Designing a nanobody against a Holliday junction resolvase

The target, Holliday junction resolvase from Companilactobacillus (possibly one domain of it): MFLKMTIEGEPVAAQRPRITRRGTYTPPKYAEYKKNIEEQYRKEFNNEQLFERGEPLKVELHFYRSIQKSISNKEHERRASHEVKPAIKSDLDNYIKSVFDGLKCAWFDDGQIVEINATKDYDEQPRVEVTIEKINS

The starting nanobody, numbered sequentially along its chain: QVQLQESGGGLVQAGGSLRLSCAGSGRDFDADVMAWFRQAPGKEREFVSSIGWKSGVEVYRDSVKGRFTIARDNAANAVYLQMNSLKPEDTAVYYCAAGKSFNSYTYWGQGTQVTVSS

Modelled complex:
């Protein structure tokens, strides 16, 4: 089986729980992002597991962040065509973690993931494109 | 009273392309997933691809990876299957299905024949 999923909206990087006088909590924006990813997946699969225990998985992740509004039209076009790369925050590994946290229900164990390919780019339509597939031997 | 009607099947040479369409009709088209299945002579019906009606999550069997693409048109109550690089082993009757979740299909079309000659 081979799954493709588009997570619409601005990518949200994983954030560590915040420590406050009242205790530890996950920042609301990140908590909602993870919940929305999980709900999007579960709507299709309910309690069904697409990938079996012990199957080696490959995950592809293509992050598209929004283009800054306070730039020239020429620079906007260069970013929209992926000519300019977002060598800025947020870090790609934190983007990957946020999607993995939302998709933990898609596999039995994170240890099943043996290959990750990920990119980040600017785009006019902010989103994350996810692919999950079993690696056949 | 939901009805699914497939179209776009036919005879094509290996390496060719076909585009299947499945139109849903009925006032209460209450489906969360639409899918394509196929059945070759003497074989059991097998899953080909599915798409979430709202979520847009796509699933494919491994043998069609990179060759077949599922698409939806929610306004038309329709789903499409673009089949490229067709092989003789893709020869089957292709069925459209709709349901509430993956592997939970309530509605089935009558099927459309796809024949891929070598």
């Amino acid at each position: 089986m081979f799954l493709k999923m588009t997570i619409e909206g601005e990518p949200v990087a994983a954030q560590r729980p915040r420590i406050t006088r009242r205790g530890t909590y996950t920042p609301p924006k990140y908590a909602e992002y993870k919940k929305n990813i999980e709900e999007q997946y579960r709507k299709e699969f309910n309690n069904e597991q697409l990938f079996e225990r012990g199957e080696p998985l490959k995950v592809e992740l293509h992050f598209y962040r929004s283009i800054q509004k306070s730039i020239s039209n020429k620079e906007h076009e260069r970013r929209a065509s992926h000519e300019v790369k977002p060598a800025i925050k947020s870090d790609l590994d934190n983007y990957i973690k946020s999607v993995f946290d939302g998709l933990k229900c898609a596999w039995f164990d994170d240890g099943q993931i043996v290959e990750i390919n990920a990119t980040k780019d600017y785009d006019e339509q902010p989103r994350v494109e996810v692919t999950i597939e079993k690696i056949n031997s | 009273q939901v009805q699914l009607q497939e179209s776009g099947g036919g005879l094509v040479q290996a390496g060719g392309s076909l585009r299947l369409s499945c139109a849903g009709s009925g006032r209460d088209f209450d489906a969360d997933v639409m899918a394509w299945f196929r059945q070759a002579p003497g074989k059991e019906r097998e899953f080909v691809s599915s798409i979430g009606w709202k979520s847009g999550v796509e699933v494919y069997r491994d043998s069609v990876k990179g060759r077949f693409t599922i698409a939806r048109d929610n306004a038309a109550n329709a789903v499409y299957l673009q089949m490229n690089s067709l092989k003789p082993e893709d020869t089957a009757v292709y069925y459209c299905a709709a349901g509430k979740s993956f592997n939970s299909y309530t509605y089935w079309g009558q099927g459309t024949q796809v024949t891929v000659s070598s």

All structures and outcomes here were computed, and none was measured in an experiment.

1. Carrying glutamate in place of Lys100 and aspartate in place of Asn103, both in CDR3, the binder was predicted to attach far less firmly than the starting design. Asn103 had hydrogen-bonded to target Glu48, and aspartate put a like charge beside it, probably causing repulsion. Position 100 lost its faint contact with target Lys43. The start remained the working design.

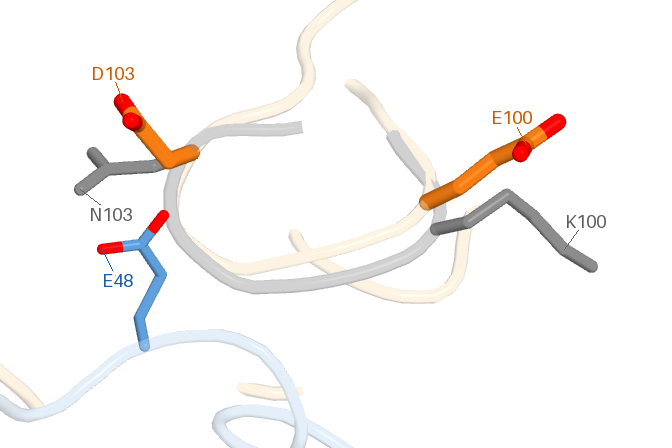
Aspartate in place of Asn103 and glutamate in place of Lys100, with target Glu48; old side chains are gray, new ones orange and target residues blue. These views use one predicted model apiece and draw its polar contacts as dashes; the description keeps to bonds found in a majority of the models.

2. The predicted consequence of glutamate in place of Val33 (CDR1) and tyrosine in place of Ser101 (CDR3) was greatly weakened binding. Both original residues had grazed target Glu44, and the variant could not be placed reliably on the target. An acid near Glu44 or a bulky ring could each have been responsible. Neither swap was kept.

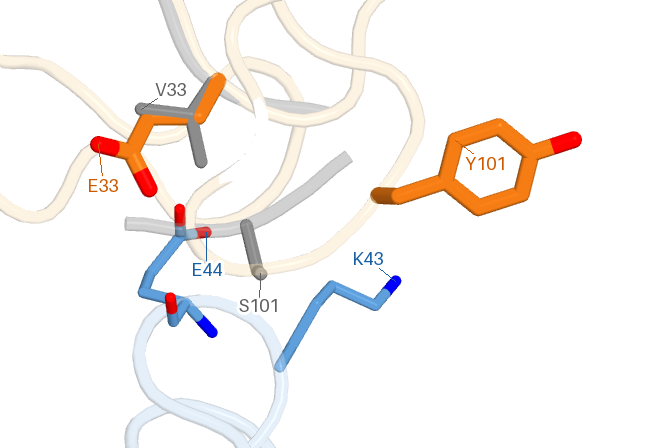
Glutamate in place of Val33 and tyrosine in place of Ser101, laid onto the earlier pose, with target Lys43 and Glu44.

3. Once arginine was introduced in place of Val57 in CDR2, the modelled interaction weakened sharply. Valine had nestled against target Leu3, Met5, Glu44 and Phe45, whereas arginine yielded no dependable pose and was dropped. This largely hydrophobic spot probably could not accommodate a long, charged side chain.

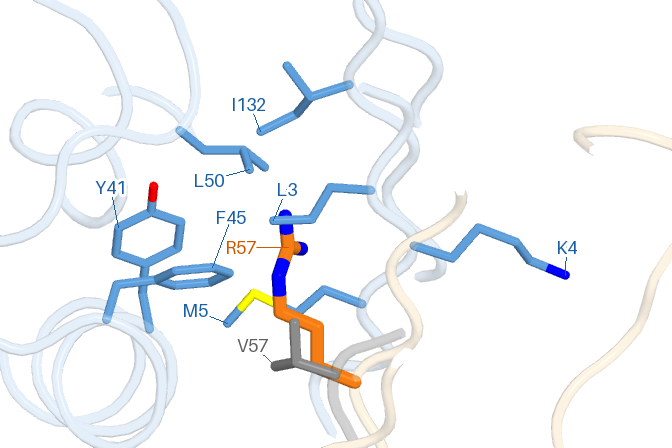
Arginine in place of Val57, laid onto the earlier pose, with target residues including Leu3, Met5 and Phe45.

4. For alanine in place of Ser55 and aspartate in place of Val57, both in CDR2, the call was that predicted binding was far down. No convincing pose emerged, and the pair was discarded. Alanine lacked the hydroxyl with which Ser55 could hydrogen-bond to target Glu44, while aspartate brought a negative charge to the same acid and its greasy neighbours. Either might have been costly.

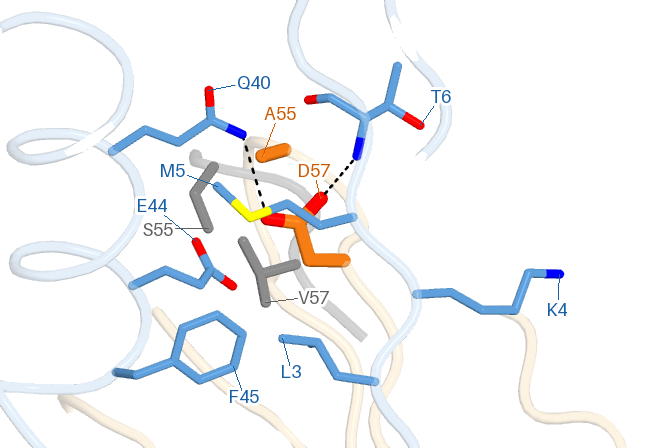
Alanine in place of Ser55 and aspartate in place of Val57, with target residues including Met5, Gln40, Glu44 and Phe45.

5. When asparagine was put in place of Gly52 (CDR2) and leucine in place of Ser101, the hold on the target was expected to weaken. Both positions had lightly touched target Glu44, but the binder now sat differently. Asn52 brushed target Asn46, while Leu101 lay against target Lys43 and Asn46 and made a backbone hydrogen bond to Asn47. The larger side chains may not have fitted the original arrangement, which was retained.

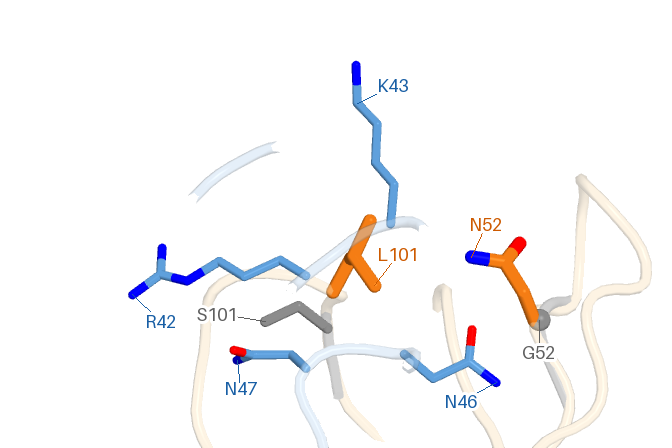
Leucine in place of Ser101 and asparagine in place of Gly52, with the old binder laid onto the new pose and target Arg42, Lys43, Asn46 and Asn47.

6. Swapping in proline in place of Ser101 and isoleucine in place of Phe102 left a weaker predicted binder, which was set aside. Phe102 had rested on target Phe45 and Leu50, with a backbone-to-backbone hydrogen bond to Glu44. Isoleucine kept only the Phe45 contact, and proline hardly engaged the target. New backbone bonds from binder Lys54 and Ser55 to target Glu44 apparently did not compensate.

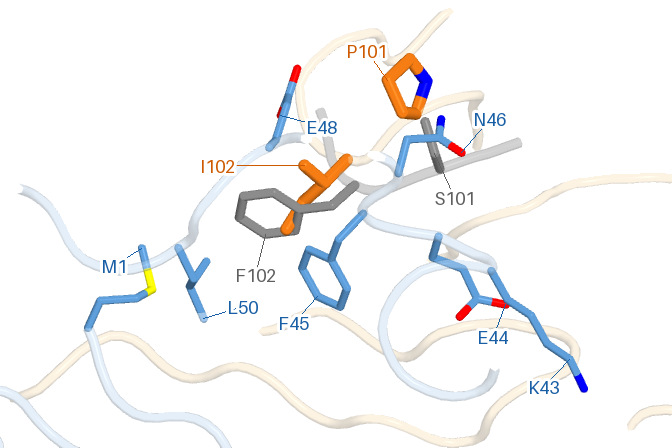
Proline in place of Ser101 and isoleucine in place of Phe102, with target residues including Glu44, Phe45 and Leu50.

7. With leucine in place of Trp53 (CDR2) and glycine in place of Asn103, the binder was predicted to attach more firmly. Position 53 only skimmed target Glu44, before and after. Glycine gave up the hydrogen bond to target Glu48, while binder Ser55 gained a backbone bond to target Glu44. These contacts did not clearly explain the gain, and neither swap was tested alone. This variant became the working design.

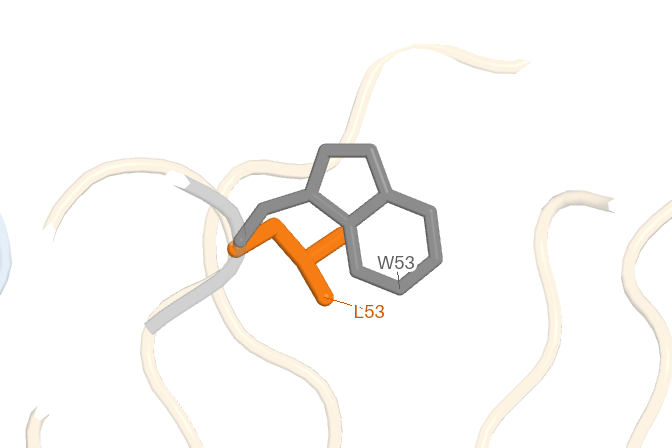
Leucine in place of Trp53, with no target residue close enough to be drawn.

8. The computed consequence of threonine in place of Val57 and alanine in place of Ser101 was strengthened binding. Threonine is shaped much like valine but carries a hydroxyl. It lost touch with target Leu3, yet kept Met5 and Phe45 and hydrogen-bonded to Glu44, a plausible source of the gain. Ala101 sat more loosely against target Glu44 than serine had. Elsewhere, binder Phe102 picked up target Glu48, while binder Val33 and Ser55 let go of target Glu44 and Gln40, respectively. Both swaps joined the working design.

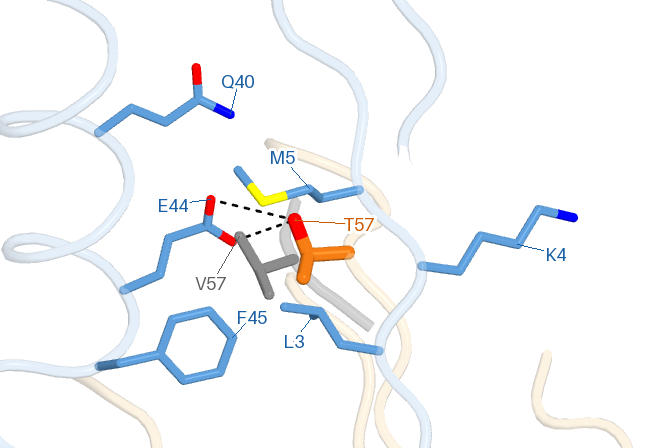
Threonine in place of Val57, with target residues including Leu3, Met5, Glu44 and Phe45.

9. Once serine was introduced in place of Thr57 and glycine in place of Phe102, the predicted interaction weakened drastically. Both original residues had leaned on target Phe45. Removing a methyl group from one and the whole side chain from the other probably stripped away too much hydrophobic packing. The variant found no reliable pose and was not kept.

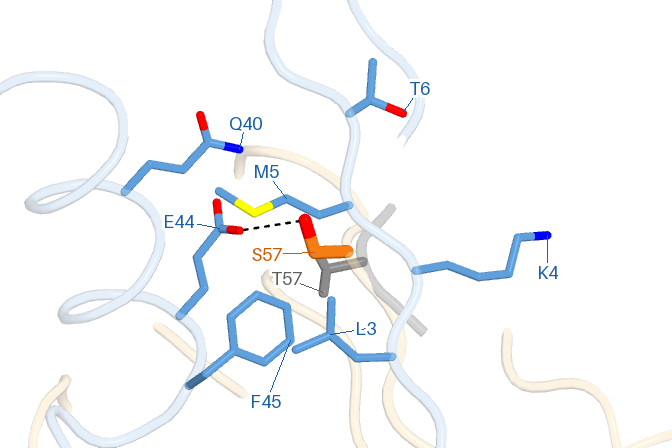
Serine in place of Thr57, with target residues including Met5, Glu44 and Phe45.

10. The call for lysine in place of Val59, in CDR2, was a steep drop in predicted binding. Valine had sat against target Phe45, and with lysine the complex could not be modelled confidently. Burying a charge beside that ring was likely too expensive, so valine stayed.

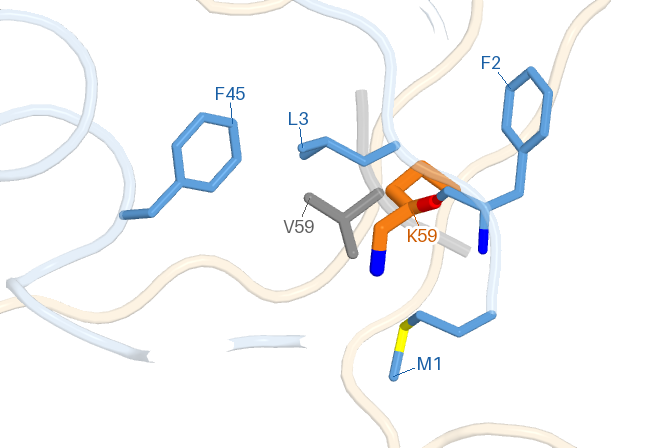
Lysine in place of Val59, with target Met1, Phe2, Leu3 and Phe45.

11. When leucine was put in place of Phe102 and histidine in place of Ser104, both in CDR3, binding was expected to weaken greatly. Leucine preserved the backbone bond to target Glu44 and the contact with Phe45, but no longer reached Glu48 or Leu50. His104 hydrogen-bonded to target Asn46, which serine had only grazed, but that did not rescue the variant. The working design stood.

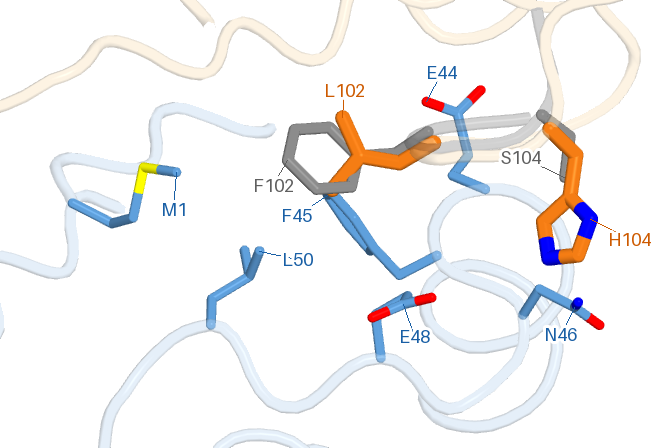
Leucine in place of Phe102 and histidine in place of Ser104, with target residues including Phe45, Asn46, Glu48 and Leu50.

12. Swapping in valine in place of Glu58 (CDR2) and leucine in place of Ala101 left a much weaker predicted binder, which was discarded. The pose shifted, and position 58 lost its backbone pairing with target Lys4. Leu101 pressed against target Arg42, Lys43 and Asn46 and bonded through its backbone to Asn47. This echoed variant 5, suggesting that leucine here pushed the binder out of position.

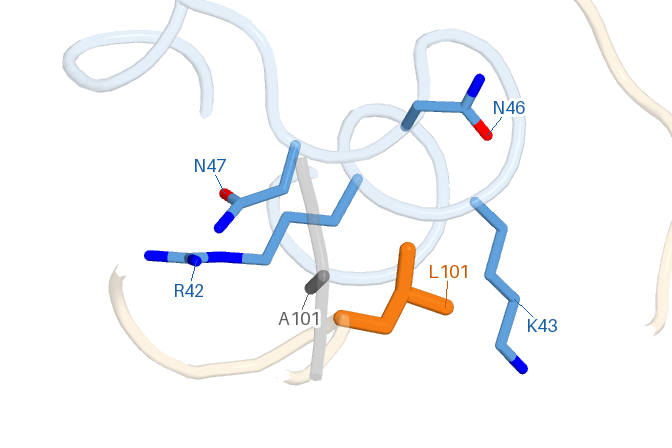
Leucine in place of Ala101, with the old binder laid onto the new pose and target Arg42, Lys43, Asn46 and Asn47.

13. Carrying only valine in place of Glu58, the binder was predicted to attach more firmly, and this became the working design. Valine kept both the backbone hydrogen bond and the packing with target Lys4, so the contacts did not explain the improvement. Its preference for an extended backbone may have suited pairing with the target's strand. The result also pointed to Leu101 as the problem in variant 12.

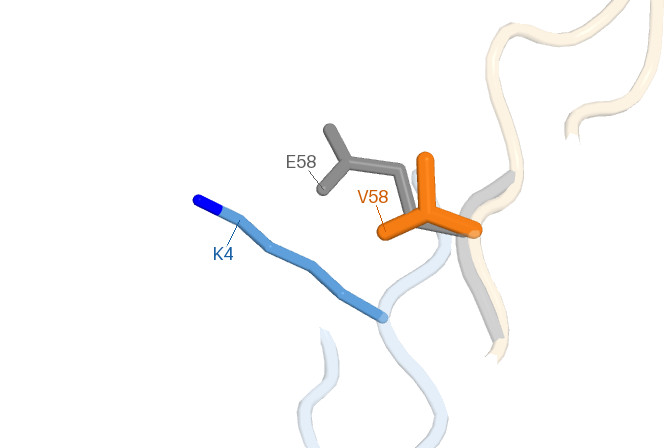
Valine in place of Glu58, with target Lys4.

14. The modelled consequence of phenylalanine in place of Ser55 and leucine in place of Thr57 was greatly weakened binding, and both were dropped. Contacts actually spread: Phe55 lay against target Gln40, Lys43 and Glu44, Leu57 added target Leu3 and Tyr41, and binder Asp32 formed a salt bridge with target Lys43. However, both hydroxyls were gone, and these positions now bonded to target Glu44 only through backbone. Surrounding that acid with greasy groups probably outweighed the extra packing.

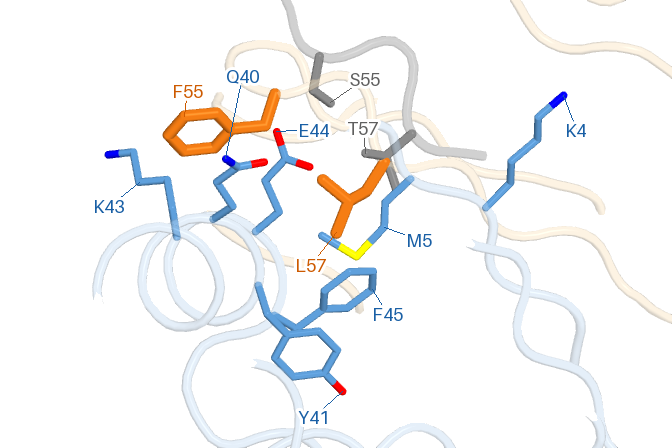
Phenylalanine in place of Ser55 and leucine in place of Thr57, with target residues including Gln40, Tyr41, Lys43 and Glu44.

15. Once leucine was introduced in place of Thr57 and proline in place of Ala101, the computed interaction weakened severely. No trustworthy pose remained, and the pair was not adopted. Leucine again removed a hydrogen-bonding partner of target Glu44, and proline may have constrained CDR3 next to Phe102. Their effects could not be separated.

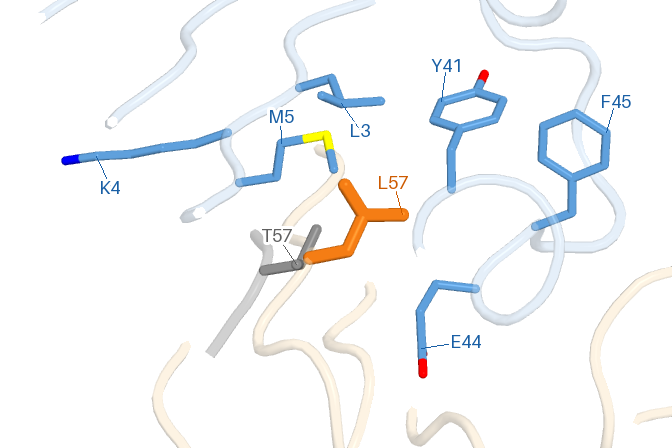
Leucine in place of Thr57, with target residues including Met5, Tyr41, Glu44 and Phe45.

16. For glutamine in place of Val58 and threonine in place of Val59, the call was that predicted binding was down. Gln58 maintained the contacts with target Lys4, while Thr59 kept target Phe45 but lost Leu50. A hydroxyl may have suited this oily patch poorly, though glutamine could also have contributed. Both valines stayed.

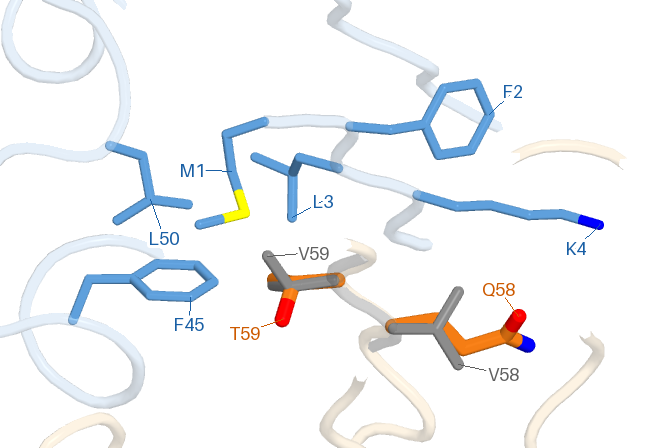
Glutamine in place of Val58 and threonine in place of Val59, with target residues including Lys4, Phe45 and Leu50.

17. When valine was restored in place of Thr57, the hold on the target was expected to weaken markedly. Valine packed against target Met5, Glu44 and Phe45 just as threonine had, but made no hydrogen bond to Glu44. With shape nearly unchanged, this single swap was good evidence that the hydroxyl mattered. Threonine was retained.

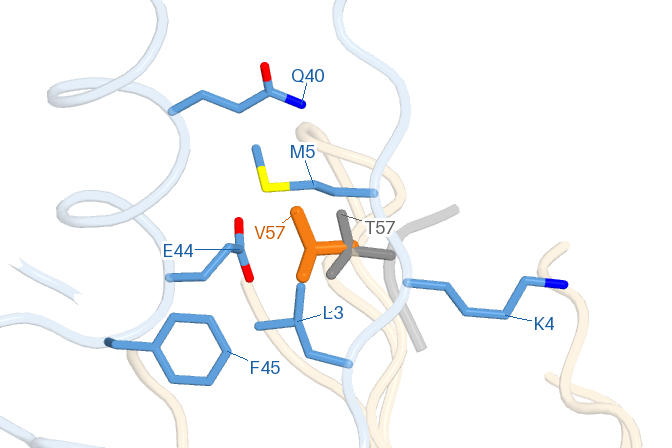
Valine in place of Thr57, with target residues including Met5, Glu44 and Phe45.

18. Swapping in leucine alone in place of Phe102 left a weaker predicted binder, so phenylalanine stayed. Leucine kept the backbone bond to target Glu44 and still touched Phe45, Glu48 and Leu50, so the contacts offered no clear explanation. A broad aromatic ring may simply have covered that surface better.

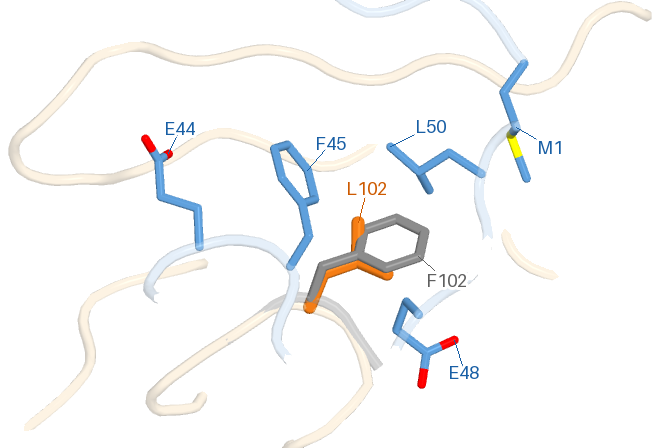
Leucine in place of Phe102, with target residues including Glu44, Phe45, Glu48 and Leu50.

The best design overall was variant 13, which carried Leu53, Thr57, Val58, Ala101 and Gly103. Its interface was modelled with confidence, and it was predicted to bind far better than the start.

Its sequence: QVQLQESGGGLVQAGGSLRLSCAGSGRDFDADVMAWFRQAPGKEREFVSSIGLKSGTVVYRDSVKGRFTIARDNAANAVYLQMNSLKPEDTAVYYCAAGKAFGSYTYWGQGTQVTVSS

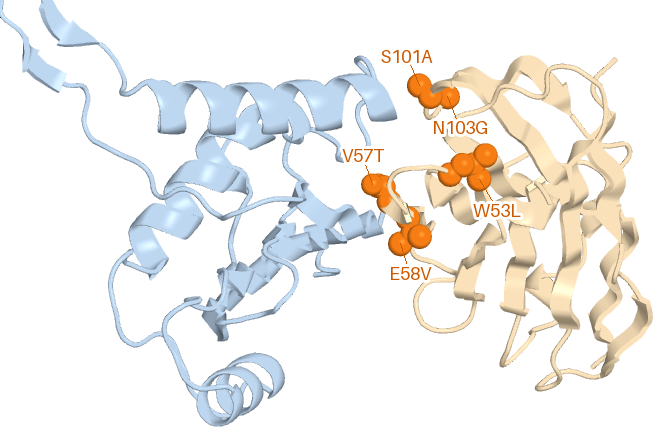
The final complex, with the target pale blue, the binder pale orange and side chains that differ from the start as orange spheres.

The predictions favored a binder that engaged both the target's opening residues and the helix bearing Glu44 and Phe45. Along the first, binder Val58 and Tyr60 paired backbone to backbone with target Lys4 and Phe2, and valine was preferred to glutamate at 58. Framework residues Phe47 and Asp62 held target Met1, and binder Lys65 formed a salt bridge with target Glu133, though these were never varied.

At the helix, the predictions favored small hydroxyl-bearing residues facing target Glu44: threonine at binder position 57, which also packed against target Met5 and Phe45, and, less certainly, serine at 55. Target Phe45 and Leu50 were best served by hydrophobic partners, valine at binder position 59 and phenylalanine at 102. Position 101 fared best when small.

The predictions argued against charges at binder positions 57 and 59, leucine at 101 and anything smaller than phenylalanine at 102. More tentatively, they disfavored acids near target Glu44 or Glu48. Extra contacts were no guarantee of better predicted binding when they came at the cost of the pose or the hydroxyls beside Glu44.